# Side-chain changes in a minibinder against an actinomycete anti-sigma factor antagonist

The starting design was a 68-residue, four-helix minibinder that lay across helices and loops of its target, an anti-sigma factor antagonist from Actinomycetes. All structures and outcomes described here were computed, and none was tested by experiment.

Target sequence: MNLNVSTHAHHAVVRPEGRLTASGAPRLKQAIKKLIDDGNPRIVVDLAQTEFIDSSGLGALIGGLKAARLAEGDLRLAAASDSVKSVLKLTSLDRVLRDHPTVEAAFGDG

Starting binder sequence: SFSLFDFLDEIMDKEQFKKNRRKLKRLGRRMIRERRREANEDDEFFMKFSGEGFLKWVEEKDKKVKAE

Structure prediction before any mutation:
């Protein structure tokens, strides 16, 4: 799994490429923690190139959400595939992980 | 420590679980199958968030729902 990170004026973007599973979820968790520690608690996880997510990936997303909110930010999702959206809905995690059509829309309202 | 499955217990009510129980079991089986493709991952993070753990959680919750 490749992981692209970029920082912008009002948020940071993390784009996992491939499979958000046990082999990649720890890297995502560490990247989110580093962004928050560096003062970037408003985080978009760009799922445009995420092919699959399992319980390890879900754990990293929820752990990241909790950490971001403790730092007075938020963690939001963008461009999730229908497959990833189905997993979020089946697990009820769509109630807490807000999915947006694009990275630009994720923090468009603030 | 954070537990995904404890969190899922907080946010997923019994009616939503009953509606989706077969799909949740199928998702758990897919998670286990997809892990086998990655092969040889054995770390503490994996043990807490594994597909096997997810399927176990689904089965345990199903027993609780049926007992009510």
């Amino acid at each position: 799994m490749n992981l692209n990170v970029s920082t912008h004026a009002h948020h940071a973007v993390v784009r996992p490429e491939g499979r958000l599973t046990a082999s990649g979820a720890p890297r995502l968790k560490q990247a989110i923690k580093k962004l928050i520690d560096d003062g970037n608690p408003r985080i978009v996880v760009d799922l445009a190139q995420t092919e699959f997510i399992d319980s390890s990936g879900l754990g990293a997303l929820i752990g990241g959400l909790k950490a971001a909110r403790l730092a007075e930010g938020d963690l939001r999702l963008a461009a999730a595939s229908d497959s990833v959206k189905s997993v979020l809905k089946l697990t009820s995690l769509d109630r807490v992980l807000r999915d947006h059509p694009t990275v630009e829309a994720a923090f468009g309202d603030g | 420590s954070f537990s995904l499955f404890d969190f899922l217990d907080e946010i997923m009510d019994k009616e939503q679980f009953k509606k989706n129980r077969r799909k949740l079991k199928r998702l758990g089986r897919r998670m286990i199958r997809e892990r086998r493709r990655e092969a040889n991952e054995d770390d503490e993070f994996f043990m807490k968030f594994s597909g096997e753990g997810f399927l176990k959680w689904v089965e345990e919750k199903d027993k609780k729902v049926k007992a009510e």

F2 and the binder's first helix, through L4, F7 and L8, covered a largely hydrophobic patch that included target L58, G59, I62, L93 and V96. The second helix ran past target L90, V87 and F52, bringing binder E34 and the loop residue E38 into salt bridges with target R19. Binder F45, F49 and S50 gathered around target S55 and S56, and F54 of the fourth helix rested against target T91.

Each variant was made from the best design so far, called the incumbent, and compared with it. Residues belong to the binder unless identified as the target's.

## 1. M12->F + E34->R

For the M12->F + E34->R variant, predicted binding was far worse, and the starting design was retained. No reliable bound arrangement emerged. M12 had touched target T91, while E34 had lain against target F52 and paired with target R19. An arginine at position 34 would replace that attraction with repulsion, a plausible cause, although the change was not tried alone.

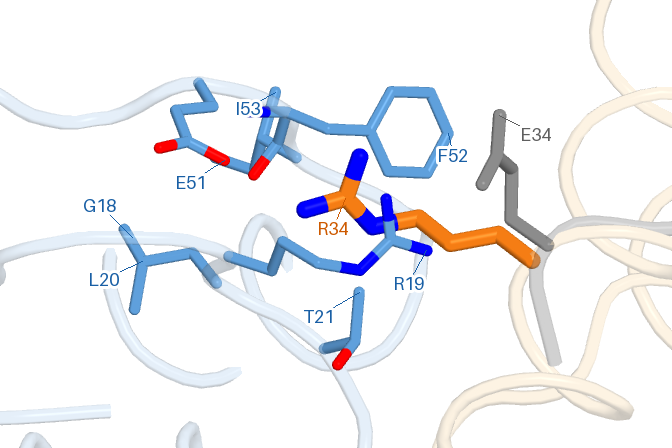
E34->R superimposed on the earlier pose near target R19, T21 and F52, with the old side chain gray, the new one orange and target residues blue. Only one of the repeated predictions is pictured each time, with dashes for its possible hydrogen bonds; the text follows the consensus of the predictions, so the two can differ.

## 2. E41->P

E41->P was a predicted improvement on the incumbent and was carried forward. The glutamate had made no stable contact from its loop, whereas the proline settled against target A22. Elsewhere, F5 lost contact with target S55. Proline offers a small nonpolar surface suited to an alanine and also restricts the backbone, and either property may have helped.

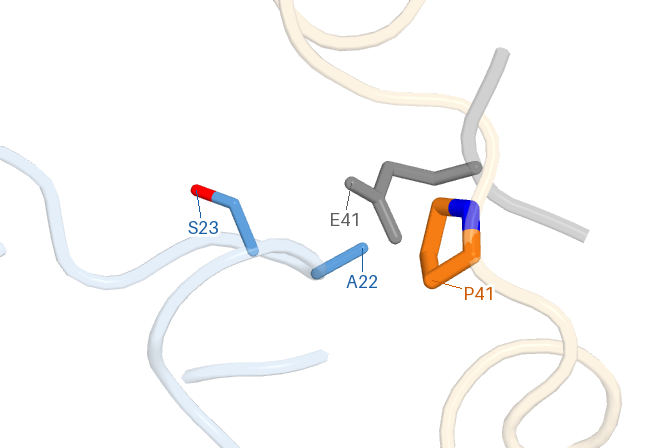
E41->P beside target A22 and S23.

## 3. F2->I + D43->L

The F2->I + D43->L variant was predicted to engage the target less strongly than the incumbent did, and was discarded. F2 had spanned target G59, I62 and K66, but isoleucine reached only the lysine, and binder L4 lost target G59. Position 43 made no persistent contact before or after. Reduced coverage at position 2 was therefore the likelier explanation, though the changes were not separated.

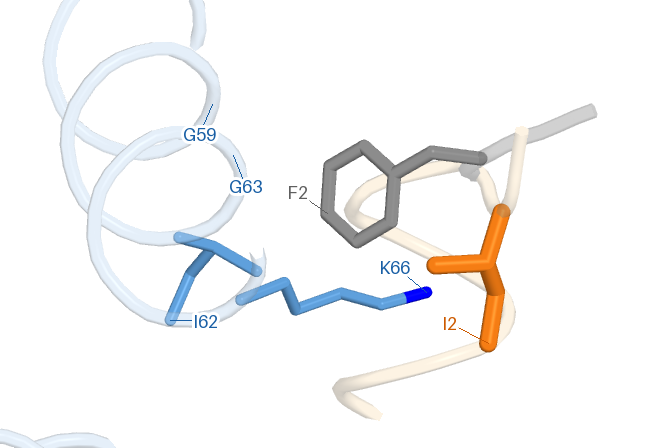
F2->I with target G59, I62, G63 and K66.

## 4. I11->L + M12->F

With I11->L + M12->F, modelled binding was about the same, and the incumbent stayed. Leucine still lay against target S92 and L93 but lacked the backbone hydrogen bond to target R95, and F12 did not maintain methionine's contact with target T91. E38 also lost its polar links to target R19, T21 and S23. The contacts did not explain why these losses cost so little. Tolerance of M12->F here pointed to E34->R as the likelier problem in variant 1.

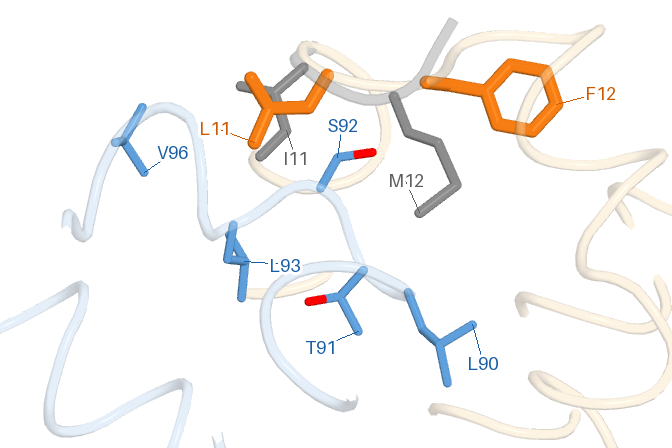
I11->L + M12->F near target T91, S92 and L93.

## 5. L8->H + Q16->T

L8->H + Q16->T was computed to be a large regression and was rejected. The binder could not be placed on the target with confidence. L8 had nestled against target T91 and L93, and Q16 had hydrogen-bonded to target S92 and the backbone of target K89. A polar histidine probably suited the hydrophobic site poorly, and threonine may have been too short to preserve glutamine's bonds.

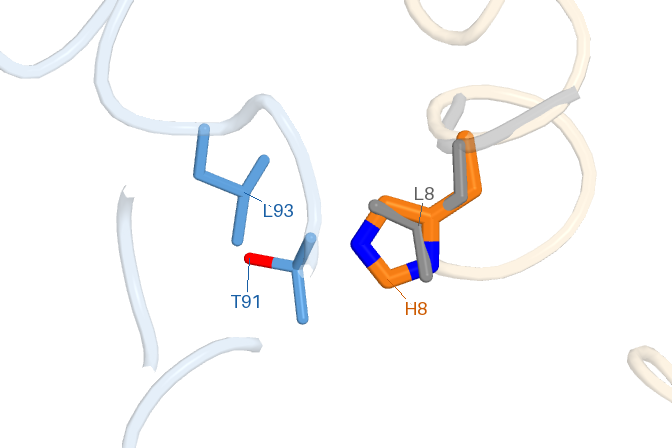
L8->H beside target T91 and L93.

## 6. F46->V + F49->H

The F46->V + F49->H variant was predicted to engage the target more strongly, and became the incumbent. Valine fitted against target A22 and P26, where F46 had found no lasting contact. H49 preserved the backbone-mediated hydrogen bonds with target S55 and S56 but gave up phenylalanine's packing against target S56 and G59.

Other residues adjusted: F54 reached target S55, E38 exchanged a hydrogen bond to target S23 for one to the backbone of target A22, and F45 left target A25 and P26. The smaller side chains may have let the third helix seat better, but neither change could be credited alone.

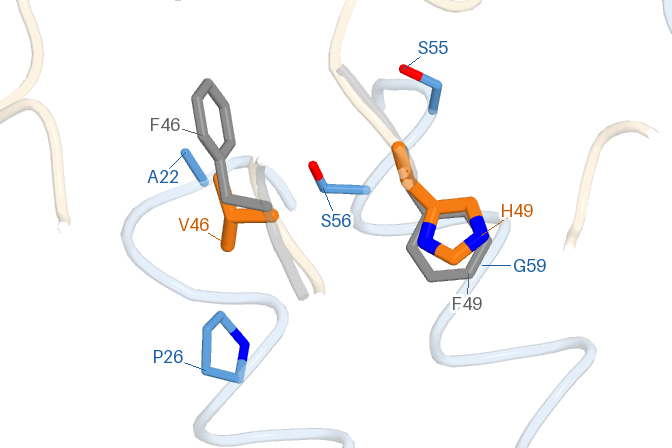
F46->V + F49->H with target A22, P26, S55, S56 and G59.

## 7. F7->L + R30->H

For F7->L + R30->H, predicted binding was worse, and neither change was kept. Leucine retained target I62 and L93 but fell short of target V96, while H30 met target F52 as arginine had. L27 gained target L90, but D43 lost target P26 and E38 lost its bond to the backbone of target A22. Poorer filling of the hydrophobic patch was a reasonable explanation, without excluding a cost at position 30.

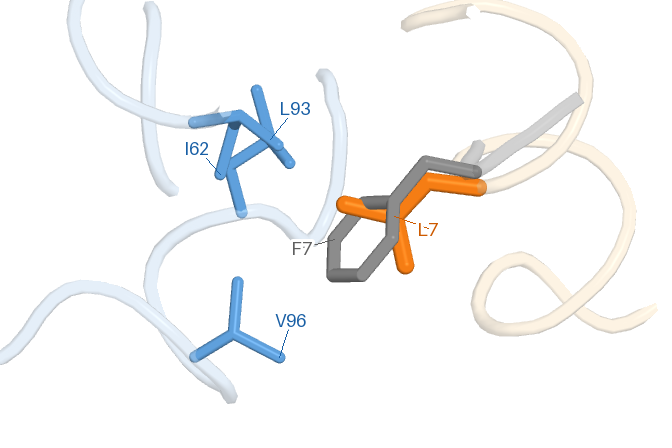
F7->L with target I62, L93 and V96.

## 8. L4->K

L4->K was a predicted regression from the incumbent and was set aside. Leucine had covered target S55, L58 and G59, whereas lysine held no consistent contact. The nearby F2 also came away from target G59, I62 and K66. The cost of burying a charge on this mostly nonpolar surface probably loosened the binder's N-terminal end.

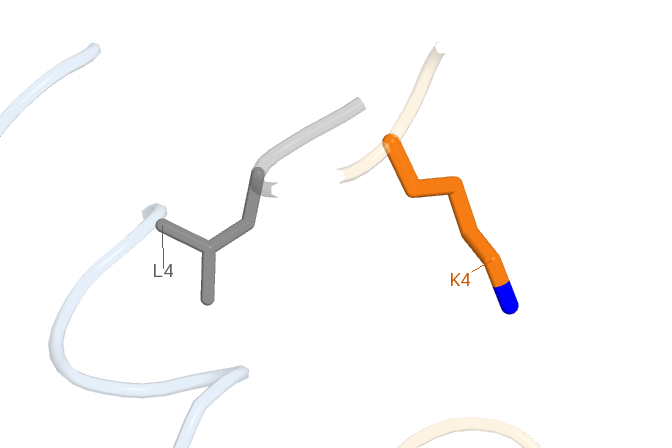
L4->K with the old binder superimposed on the new pose and no target residue near enough to be drawn.

## 9. F54->R

The F54->R variant was predicted to engage the target far less strongly than the incumbent did, and was dropped. It yielded no dependable model of the complex. F54 had touched both target S55 and T91, bridging two stretches of the site. A flexible, charged arginine was presumably a poor substitute for that ring, which may also have supported the binder's own fold.

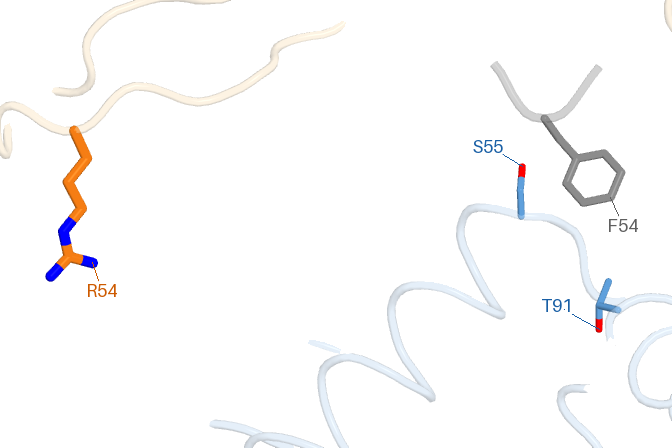
F54->R superimposed on the earlier pose, with target S55 and T91.

## 10. A39->P

With A39->P, computed binding was better, and the change joined the incumbent. Neither residue made sustained contact with the target. Elsewhere, H49 merely traded a backbone hydrogen bond to target S56 for packing against it, so the contacts did not account for the gain. Proline may have steadied the loop carrying E38 and P41.

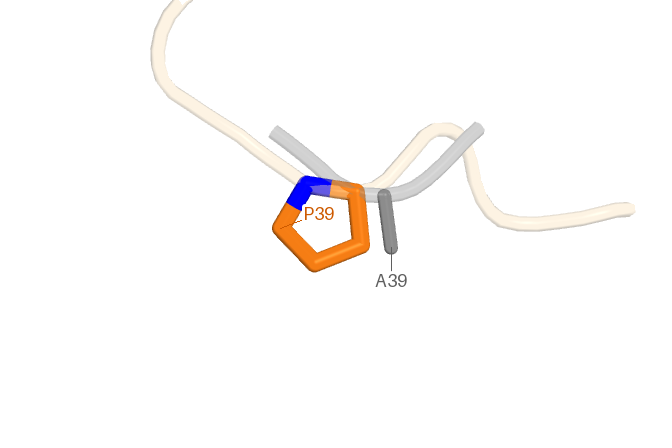
A39->P, with no target residue near enough to be drawn.

## 11. V46->L

V46->L was modelled as a step back from the incumbent, so valine remained. Leucine still met target A22 and P26, but P41, D43 and H49 lost their packing against target A22, P26 and S56, respectively. The longer side chain appeared to keep its own contacts while holding its neighbours away from the surface.

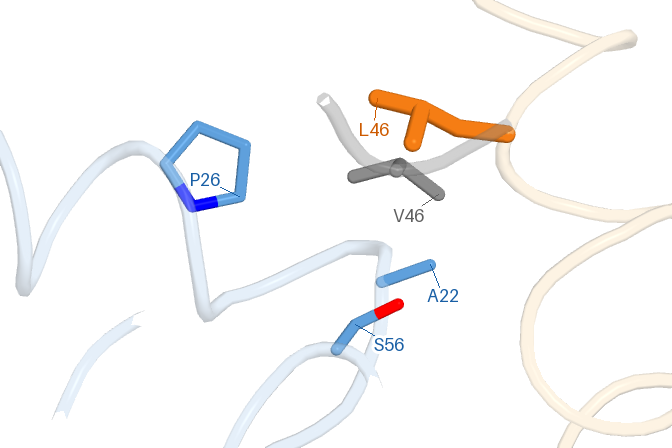
V46->L with target A22, P26 and S56.

## 12. L24->Y + F45->I

The L24->Y + F45->I variant was expected to engage the target far less strongly, and was not adopted. Its position on the target was left uncertain. L24 had leaned on target L90, and F45 had covered target K29, G59 and A60. Tyrosine may have crowded the first site, or isoleucine may have lacked the broad face needed to cover a glycine and an alanine at the second.

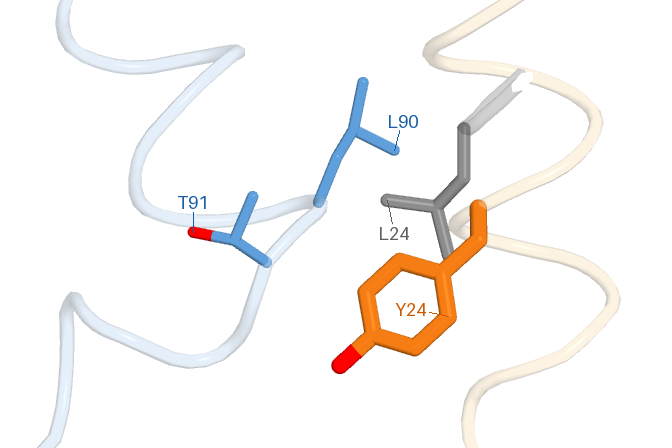
L24->Y beside target L90 and T91.

## 13. R30->F + F54->A

For R30->F + F54->A, predicted binding was far worse, and the incumbent stood. No credible bound structure was available for inspection. R30 had lain against target F52, and alanine at position 54 removed the ring between target S55 and T91. Loss of that ring would agree with variant 9, although R30->F may have contributed.

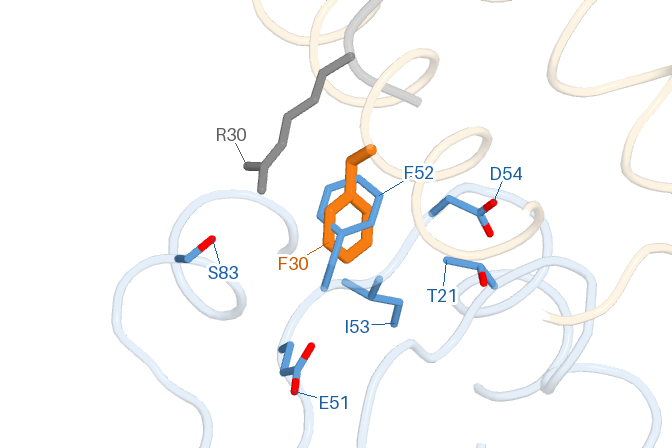
R30->F superimposed on the earlier pose near target F52, D54 and S83.

## 14. N20->Y + V46->W

N20->Y + V46->W was a computed regression and was discarded. Tyrosine preserved the contact with target L90, but tryptophan left target A22 and P26 and only grazed target D54. F2 lost target G63, E38 its bond to the backbone of target S23, and P41 target A22. New contacts from F7, Q16 and R30 to target K66, K89 and S83, respectively, evidently did not compensate. Together with variant 11, this suggested limited room at position 46.

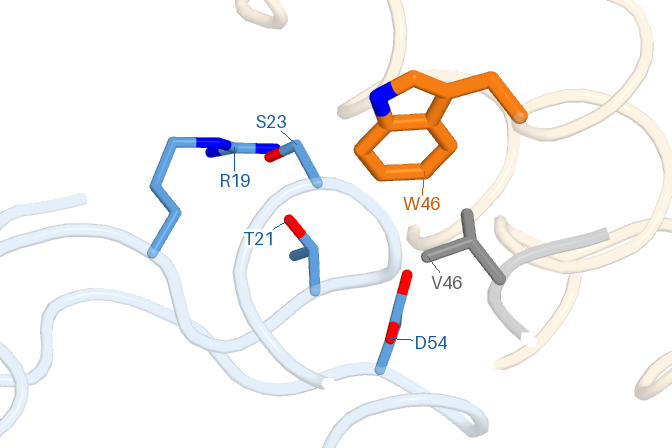
V46->W with the old binder superimposed on the new pose, near target R19, T21, S23 and D54.

## 15. R35->G + F54->H

The R35->G + F54->H variant was predicted to engage the target far more weakly than the incumbent did, and was rejected. No well-defined complex resulted. R35 had only brushed target A22, though glycine could have destabilized the binder's second helix. Histidine kept a ring at position 54, but a smaller and more polar one. Read alongside the other replacements there, this suggested that phenylalanine's hydrophobic bulk mattered.

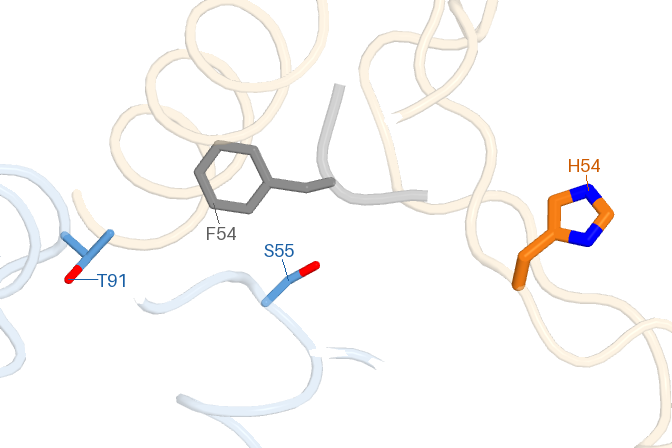
F54->H superimposed on the earlier pose, with target S55 and T91.

## 16. R30->K

With R30->K, predicted binding was essentially unchanged, and arginine was retained. Lysine likewise rested against target F52, while H49 switched from packing against target S56 to a further backbone hydrogen bond with it. Both long side chains can lay methylene groups against an aromatic ring, which probably made arginine's guanidinium dispensable.

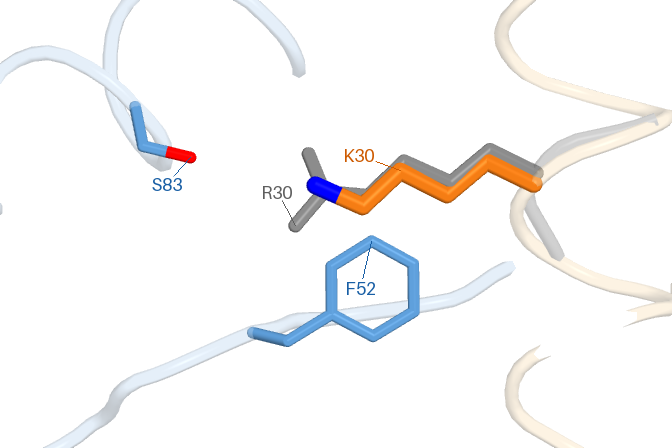
R30->K beside target F52 and S83.

## 17. I11->E

I11->E brought no appreciable difference in the prediction and was not carried forward. Glutamate lost the packing against target S92 and L93 but kept the backbone hydrogen bond to target R95. G51 gained a backbone hydrogen bond to target S55 as F5 lost contact with that serine. Since leucine had also been tolerated, the side chain at position 11 seemed to contribute little.

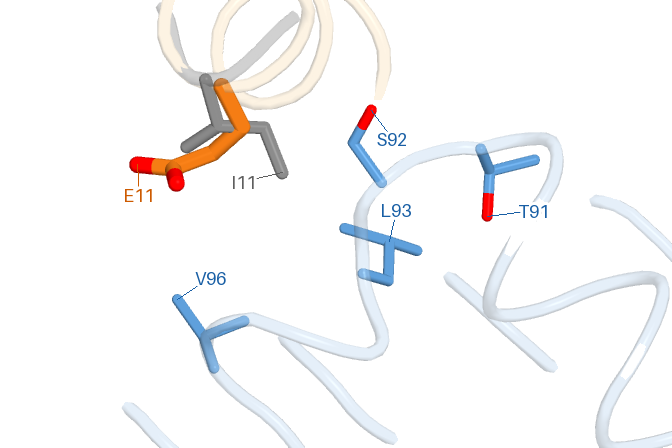
I11->E with target T91, S92, L93 and V96.

## 18. M47->K + G51->A

The M47->K + G51->A variant was predicted to engage the target more strongly than the incumbent did, and replaced it. Position 47 had no regular target contact as either residue. G51 had only skimmed target S55, whereas A51 formed a backbone hydrogen bond to it, and H49 exchanged packing against target S56 for another such bond. Alanine may have stabilized the fourth helix, and lysine may have suited a position away from the target, but their effects were not separated.

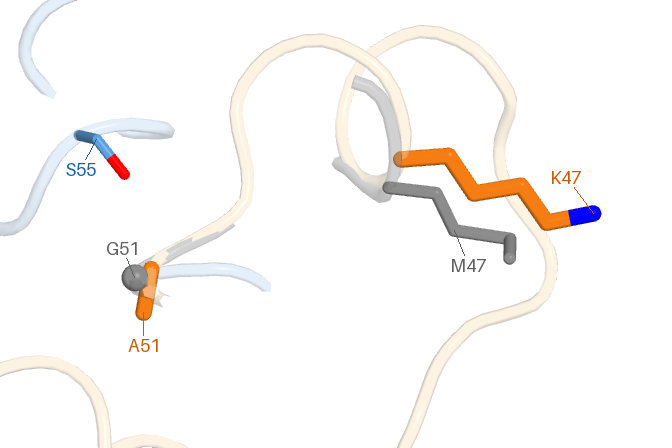
M47->K + G51->A, shown with target S55.

## The final design and what the target favored

Variant 18 was the best design overall. It carried A39->P + E41->P + F46->V + M47->K + F49->H + G51->A, had a confidently modelled interface and was predicted to be far better than the start.

Final binder sequence: SFSLFDFLDEIMDKEQFKKNRRKLKRLGRRMIRERRREPNPDDEFVKKHSAEGFLKWVEEKDKKVKAE

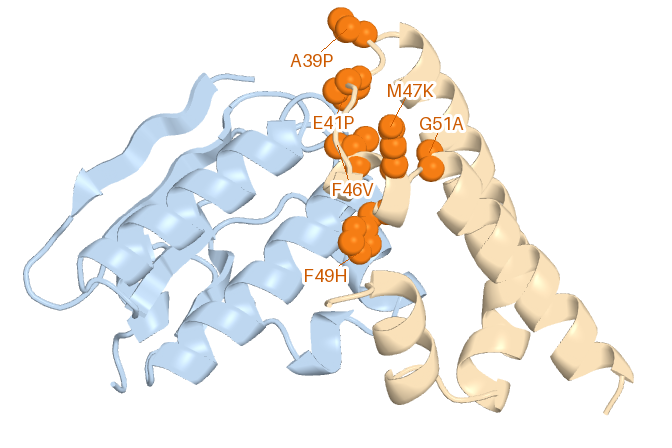
The final complex, with the target pale blue, the binder pale orange and side chains that differ from the start as orange spheres.

The predictions favored hydrophobic coverage of the target surface around G59, I62, T91 and L93, supplied by binder phenylalanines at positions 2, 7 and 54 and leucines at 4 and 8. Single changes supported L4 and F54, while the others were inferred from paired changes. Paired changes also argued for keeping L24 against target L90, F45 over target G59 and A60, and an acidic residue at position 34 opposite target R19.

Near target A22 and P26, the models preferred a compact valine at position 46 and prolines at 39 and 41 in the adjoining loop. Target S55 and S56 were met through backbone hydrogen bonds involving binder positions 49 to 51, where histidine and alanine each arrived as part of a favorable pair. Position 11 was permissive, and position 30 accepted lysine as readily as arginine.

The predictions disfavored charged or polar replacements at the main hydrophobic contacts, trimming the aromatic side chains at 2, 7, 45 and 54, adding bulk at 46, and placing a positive charge at 34 opposite target R19.